Interviewer: The target is aconitate hydratase from Bacillales, possibly just one domain of it: MIHCSDRQFVHELIVFELAIRTLKYDFSLLPTFKMHRFYAHMLEQFVESLRIEYAICKKLLAKKGIRLAQFVKVDAYFCDVRLVTAGEELTIRYANQALKIAVEELLFKKLKNESLFPKKHL

The starting design is a 64-residue minibinder: EKEIQIGNKKFTILGGPDLAFIYEEDGKYYLQIESSDGKSIIQEFKTKESADKAMKKFVKEYLQ

Here is the predicted structure of the unmutated complex.
């Protein structure tokens, strides 16, 4: 079983993963827009910022022996997330609407707190 | 401050719910709600079907 303190990091990892996946899917739609090169540039920078945070969270969980194995869309209401911990596979069922809200909140919070050009370690 | 109902129990949260998920532990099923104020609500169910039903009701009533 996953510790309570580790569950928060698991949720963060899941929301980061889903946010990145969603934005990358939206990249595939950008060529239909007149300003597609501008939008792609902005989204690439935003996605890269998310990837940095995702990698930190992923590394932390990996040190605890927890990794995200798979997202499985069950139906219009549910998504199952499969995790591997201590050699066991665990499944967490999420409401798709709750995940969407969490992703939206993450994206808007990040946009509000950071410019499109976040500062990194140099 | 909000009152929400999960299964047969009522709970009070500050702010809106951010995340809802179901997991199994020791042959029982748990619906957990995380609120924007960082609090967690956990409700136990005997079956996966009852947890799923409670989640769908929660989503319909509180996540619009």
């Amino acid at each position: 079983m996953i510790h309570c303190s580790d569950r928060q990091f698991v949720h963060e990892l899941i929301v980061f993963e889903l946010a990145i996946r969603t934005l990358k899917y939206d990249f595939s739609l950008l060529p239909t827009f007149k300003m597609h090169r501008f939008y792609a540039h902005m989204l690439e920078q935003f996605v890269e910022s998310l990837r940095i945070e995702y990698a930190i969270c992923k590394k932390l969980l990996a040190k605890k022996g927890i990794r995200l194995a798979q997202f499985v869309k069950v139906d219009a209401y549910f998504c199952d997330v499969r995790l591997v911990t201590a050699g066991e596979e665990l499944t967490i069922r999420y409401a798709n609407q709750a995940l969407k809200i969490a992703v939206e909140e993450l994206l808007f919070k990040k946009l509000k707190n950071e410019s499109l050009f976040p500062k990194k370690h140099l | 401050e909000k009152e929400i109902q999960i299964g047969n129990k009522k709970f009070t949260i500050l702010g809106g719910p951010d995340l809802a998920f179901i997991y199994e532990e020791d042959g029982k099923y748990y619906l957990q709600i995380e609120s924007s104020d960082g609090k967690s609500i956990i409700q136990e169910f005997k079956t996966k079907e009852s947890a799923d039903k409670a989640m769908k009701k929660f989503v319909k009533e509180y996540l619009q």

Where do they meet?

Designer: The binder's third strand pairs with a target strand around R93, and its side chains reach target I92 and Y94, plus R7 and H11 on a helix. The binder's first helix covers target Y77, F78 and A95, and the loop after it meets target A98 and I101. All these structures, and every effect on binding, are computed rather than measured.

Interviewer: Each variant is made from the incumbent, the best design so far, and compared with it. Is the binder substitution Q32E good or bad for binding?

Designer: Neither, by prediction. On the binder's fourth strand, Q32 only grazes target R7, while glutamate forms a salt bridge with it. The charges suit each other, but that brings no clear benefit, so the starting design stays.

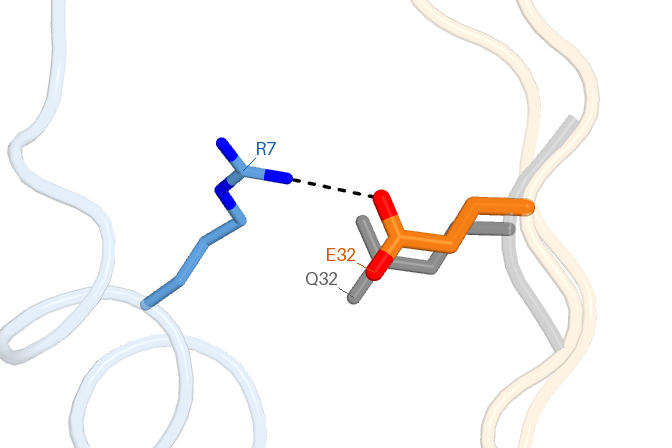
Q32E is shown with the old side chain in gray, the new one in orange and target R7 in blue. In every panel, a dashed line is a polar contact in that particular model; the text counts only contacts that most of the models share.

Interviewer: Is binding preserved, improved or reduced following I22Y?

Designer: Greatly reduced, in the prediction. Binder I22, on the third strand, makes a backbone-to-backbone hydrogen bond with target R93. With tyrosine, no reliable bound arrangement emerges. The large ring may not fit beside the paired strands, though that is an inference.

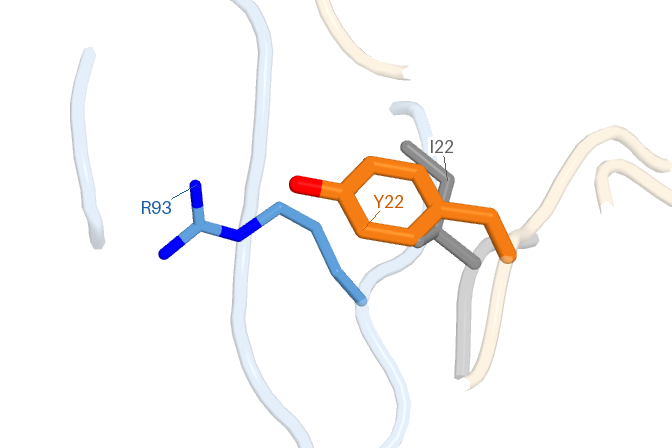
I22Y is shown with target R93.

Interviewer: Does binding go down after F21Y?

Designer: No, it is predicted to stay level. Binder F21, on the same strand, rests against target H11, I92 and Y94. Tyrosine keeps that packing and adds a hydrogen bond to H11, which perhaps only repays the cost of taking its hydroxyl out of water. The incumbent keeps phenylalanine.

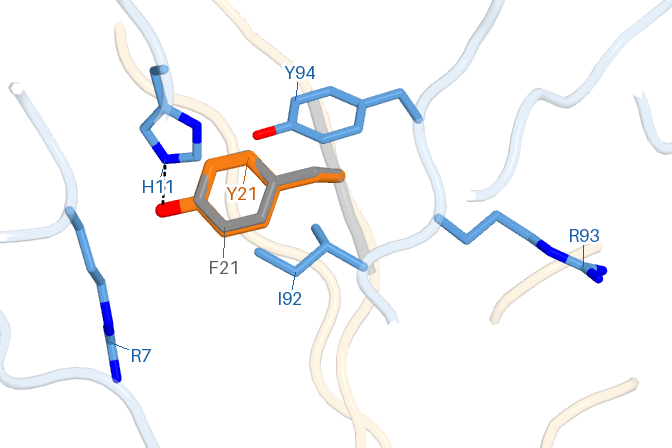
F21Y is shown among target R7, H11, I92, R93 and Y94.

Interviewer: Would I22S be a step backward?

Designer: No, the prediction is more like standing still. Serine retains the backbone hydrogen bond to target R93, and binder M55 now leans on R93 too. Strand pairing uses main-chain atoms and apparently can do without isoleucine's hydrophobic bulk. The incumbent is unchanged.

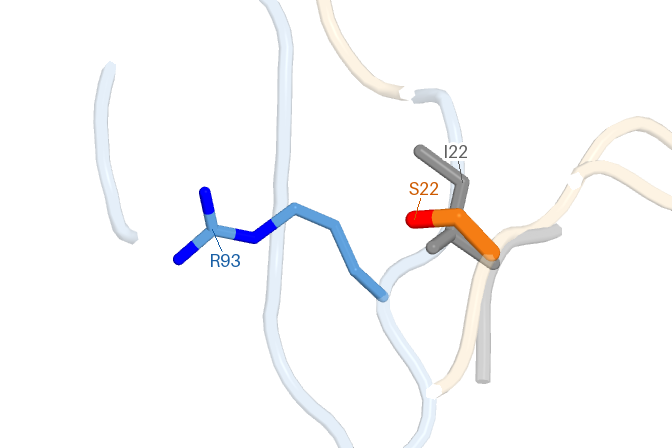
I22S appears beside target R93.

Interviewer: Would you keep the I22V variant or drop it?

Designer: Drop it; predicted binding suffers. Where isoleucine pairs with target R93, valine leaves the binder without a dependable placement. Size alone cannot explain this position, since valine lies between isoleucine and serine, and both of those are tolerated. The contacts leave it unexplained.

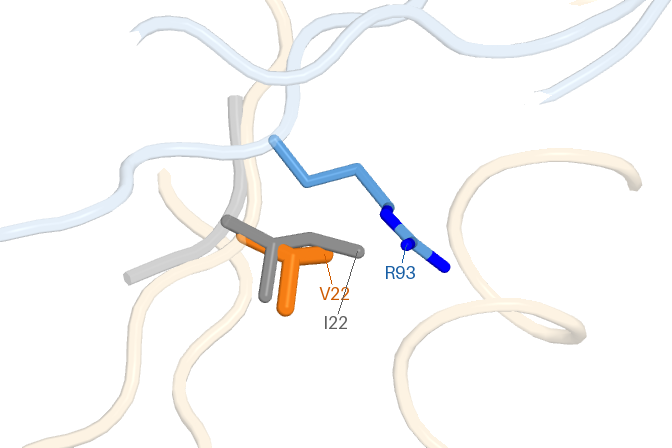
I22V is drawn with target R93.

Interviewer: Predict the effect of E25Q on complex formation.

Designer: It is predicted to be unaffected. Binder E25, on the third strand, lies against target M1, and the similarly shaped glutamine does the same. The charge seems unimportant to that contact, and E25 stays.

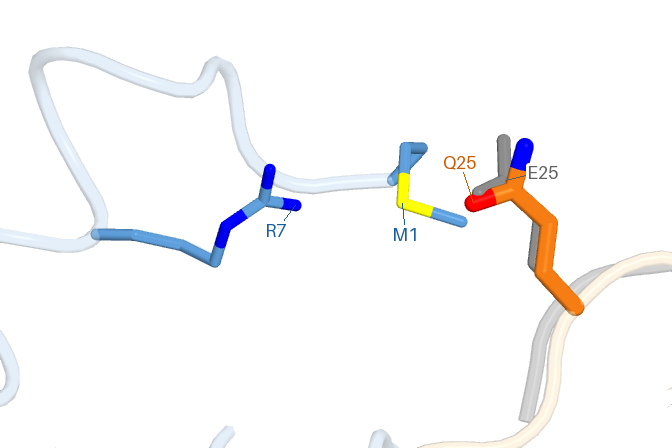
E25Q is shown with target M1 and R7.

Interviewer: Good or bad for binding: F21W?

Designer: Neither good nor bad, as modelled. Tryptophan keeps the contacts with target H11, I92 and Y94 and extends to R7 and V10, while binder D18 gains a backbone hydrogen bond to target H11. This site appears to accept all three aromatics without rewarding the larger surface, so F21 remains.

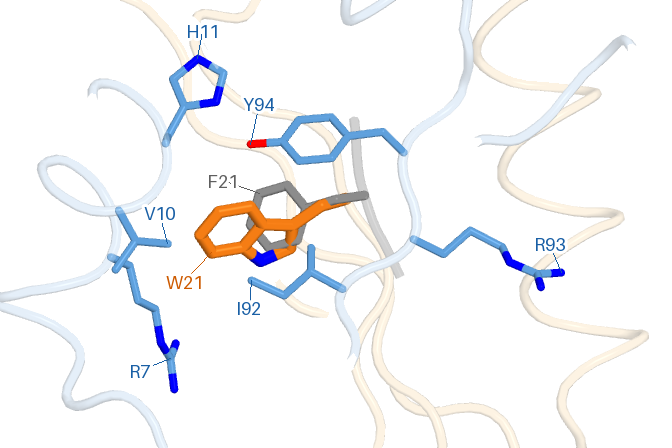
F21W is shown among target R7, V10, H11, I92, R93 and Y94.

Interviewer: Does L63N preserve, improve or reduce binding?

Designer: It sharply reduces predicted binding. Binder L63, in the loop after the helix, nestles against target A98 and I101. With asparagine, the complex has no trustworthy arrangement. A polar amide is probably a poor replacement for leucine on those nonpolar side chains.

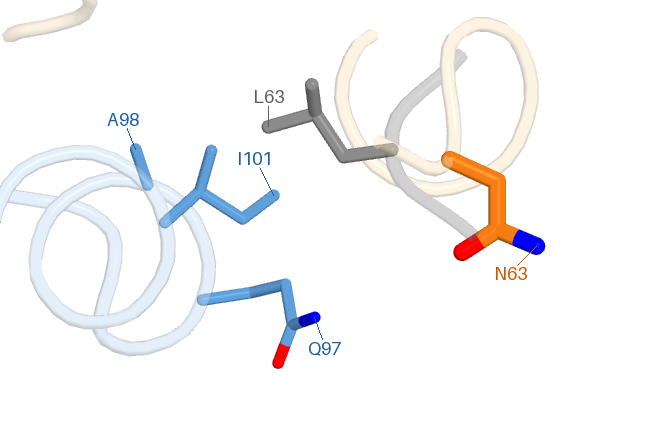
L63N appears with target Q97, A98 and I101.

Interviewer: After Y23D, does binding go down?

Designer: Yes, it is predicted to fall. Binder Y23, on the third strand, both lies against target R7 and hydrogen-bonds to it. Aspartate could attract arginine in principle, yet this variant has no convincing placement. It may lack the reach and flat surface that tyrosine supplies.

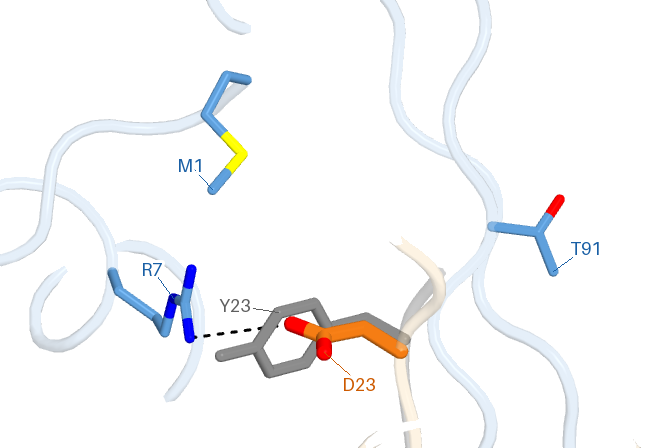
Y23D is drawn with target M1, R7 and T91.

Interviewer: Would E34D set this binder back?

Designer: No, it is expected to stand still. Binder E34, on the fourth strand, brushes target Q8, and the shorter aspartate brushes target H11 instead. One marginal contact replaces another, and the incumbent holds.

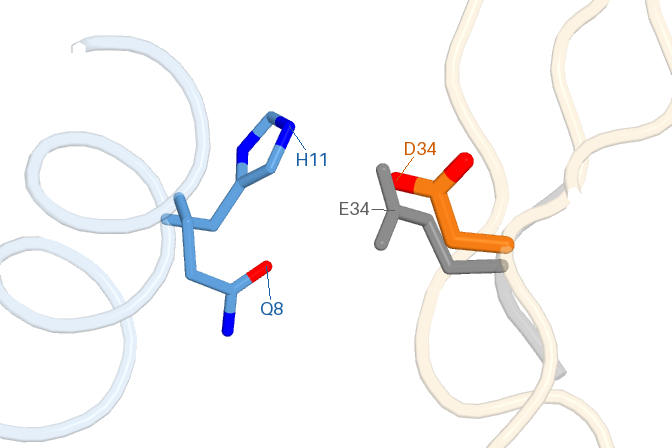
E34D is shown with target Q8 and H11.

Interviewer: Keep or drop M55F?

Designer: Drop it; modelled binding suffers badly. From the binder's helix, M55 fits against target F78 and A95, and with phenylalanine no credible complex emerges. Both are hydrophobic, so shape is the likelier problem: methionine can bend into a space that a rigid ring may not fit.

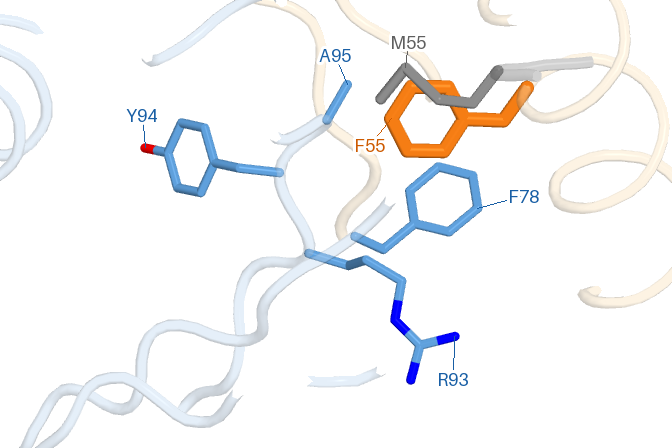
M55F appears among target F78, R93, Y94 and A95.

Interviewer: What do you predict for complex formation with K48Q?

Designer: It is predicted to be favored. Binder K48, on the helix, puts a positive charge near the positive target R93. Neutral glutamine makes only glancing contact there, so relief of repulsion is the likely benefit, even though binder E25 loses its contact with target M1. This variant becomes the incumbent.

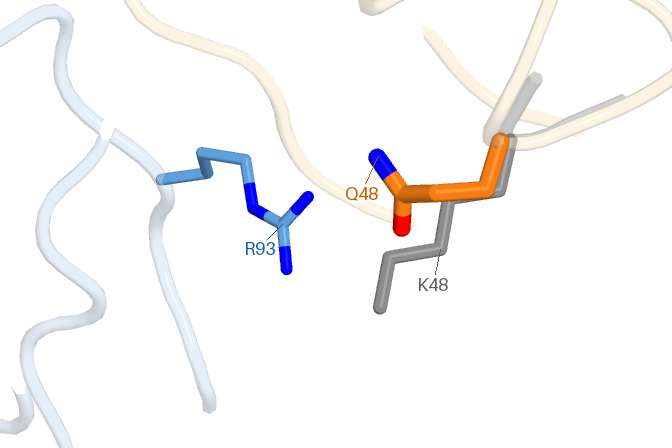
K48Q is shown beside target R93.

Interviewer: Is D52F good or bad for binding?

Designer: Very bad, by prediction. Binder D52, also on the helix, sits against target F78 and forms a salt bridge with target R93. With phenylalanine the binder cannot be placed reliably. Losing the charge pair, adding bulk, or both could be responsible.

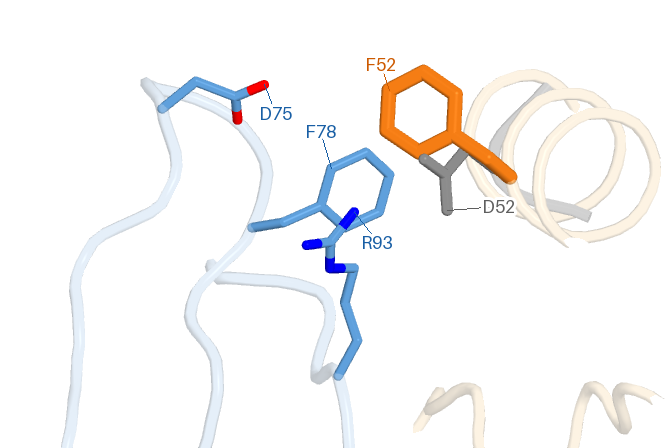
D52F is drawn with target D75, F78 and R93.

Interviewer: Is binding preserved, improved or reduced with K60D?

Designer: Improved, in the prediction. Binder K60, on the helix, has no lasting target contact, whereas aspartate touches target Y77 and hydrogen-bonds to it. Elsewhere, binder A20 gains a backbone-to-backbone hydrogen bond with target A95, binder I22 meets target F78, and binder V59 meets target Y77. A carboxylate is a good partner for a tyrosine hydroxyl, and it may help the wider interface settle. K60D joins K48Q in the incumbent.

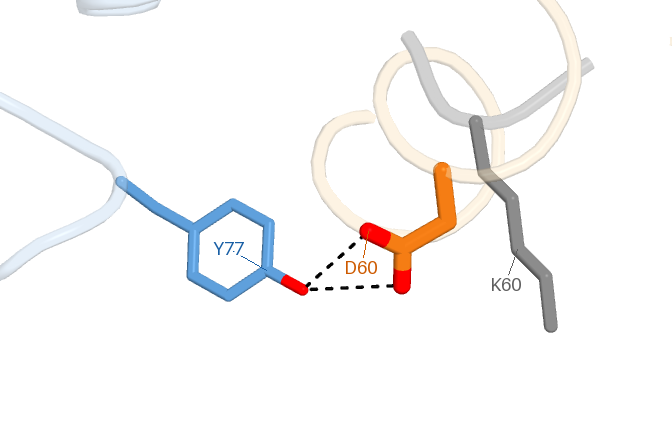
K60D is shown beside target Y77.

Interviewer: Does binding drop after G16R?

Designer: No, it is predicted to rise instead. Binder G16, in a loop, makes no consistent contact. Arginine lies along target I101 and forms salt bridges with target E104 and E105, while binder D18 gains packing against target A102 and E105. A long, positively tipped side chain suits this acidic helix, although replacing a flexible glycine could also matter. G16R is carried forward.

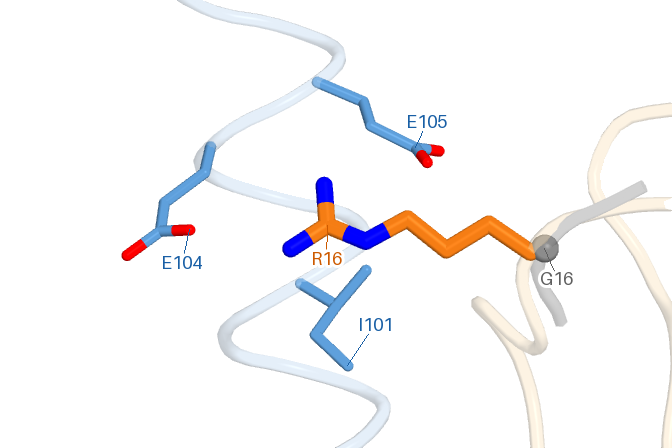
G16R appears with target I101, E104 and E105.

Interviewer: Would D37N be a step backward?

Designer: No, predicted binding stays where it is. Neither aspartate nor asparagine in this binder loop holds a contact with the target, so removing the charge probably has little to act on. D37 stays.

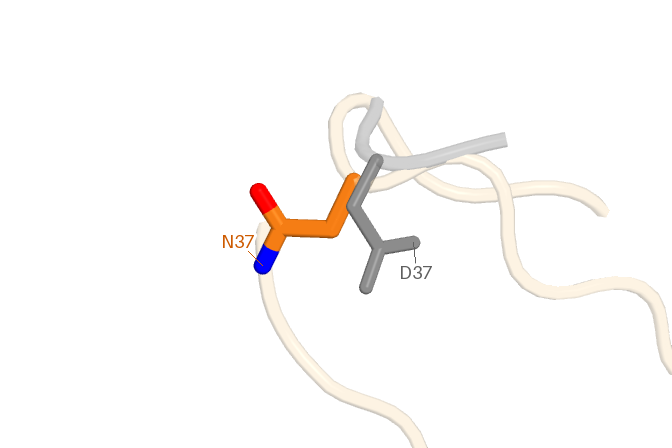
D37N is shown with no target residue near enough to draw.

Interviewer: On the present incumbent, would you keep Q32E or drop it?

Designer: Drop it; predicted binding suffers. Binder Q32 now has no stable contact, and glutamate again forms a salt bridge with target R7. However, binder R16 loses its packing against target I101, and binder D18 loses its packing against target A102 and E105. The bridge may draw the binder away from contacts that the starting design lacks, which would explain why the same substitution is neutral there.

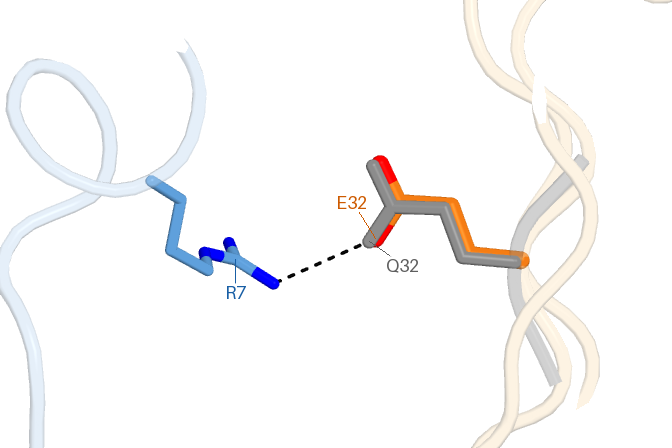
Q32E is drawn beside target R7.

Interviewer: Predict how I42V affects complex formation.

Designer: It is expected to leave it unaffected. Binder I42 is on the fifth strand, and neither it nor the slightly smaller valine keeps any contact with the target. The incumbent is retained.

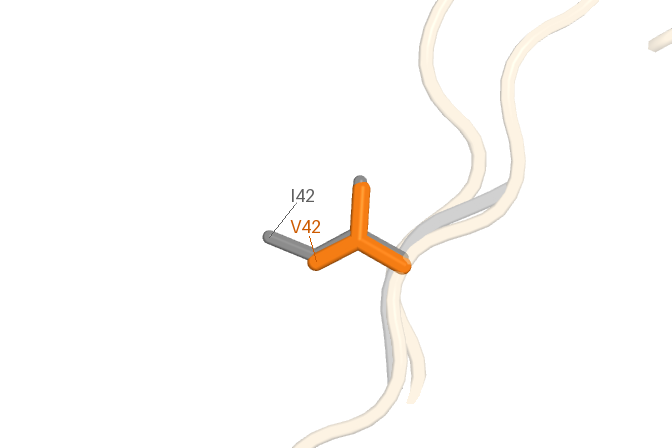
I42V is shown with no target residue close enough to include.

Interviewer: Good or bad for binding: R16T?

Designer: Neither, as predicted. Threonine gives up arginine's salt bridges to target E104 and E105 and only skims target I101 and E105. Those bridges therefore seem dispensable. The gain over glycine may come from steadying the loop, which either side chain could do, but the contacts don't settle that. R16 stays.

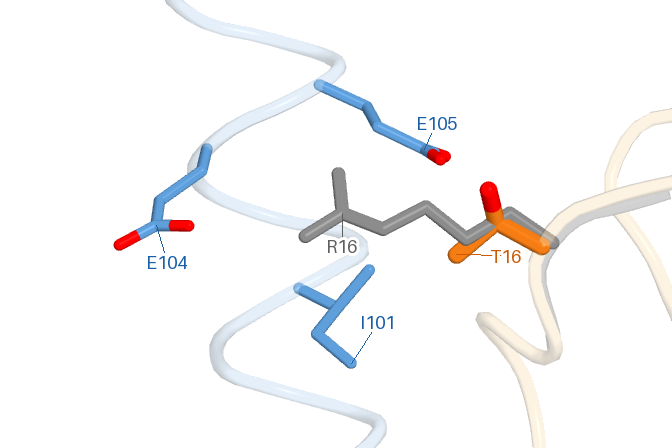
R16T appears with target I101, E104 and E105.

Interviewer: Which design is best overall?

Designer: The one carrying G16R, K48Q and K60D, which has a confidently modelled interface and is predicted to bind far better than the start: EKEIQIGNKKFTILGRPDLAFIYEEDGKYYLQIESSDGKSIIQEFKTQESADKAMKKFVDEYLQ

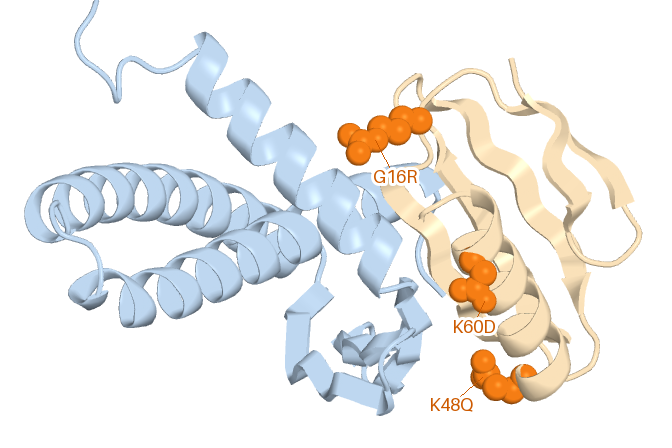
The whole final complex shows the target in pale blue and the binder in pale orange, with the side chains changed by G16R, K48Q and K60D as orange spheres.

Interviewer: What does this target want from a binder?

Designer: The predictions favor a paired strand with a closely fitting helix beside it. Binder positions 20 and 22 supply backbone hydrogen bonds to target A95 and R93. Binder position 21 takes phenylalanine, tyrosine or tryptophan against target H11, I92 and Y94. At binder position 22, isoleucine or serine serves, while tyrosine and valine do not. Tyrosine is preferred to aspartate at binder position 23, although its contact with target R7 is not a feature of the final interface.

Along the binder's helix, they favor neutral glutamine over lysine at 48 and aspartate at 52, both near target R93, then flexible methionine at 55 against target F78 and A95, and aspartate at 60 for target Y77. In the binder's loops, they favor hydrophobic leucine at 63 against target A98 and I101, and arginine or threonine in place of glycine at 16.

They argue against aromatic rings at binder positions 22, 52 and 55, a polar replacement for binder L63, and positive charge beside target R93. They also discourage adding a hydrogen bond or salt bridge for its own sake, since it may bring no predicted gain and can come at the expense of packing elsewhere.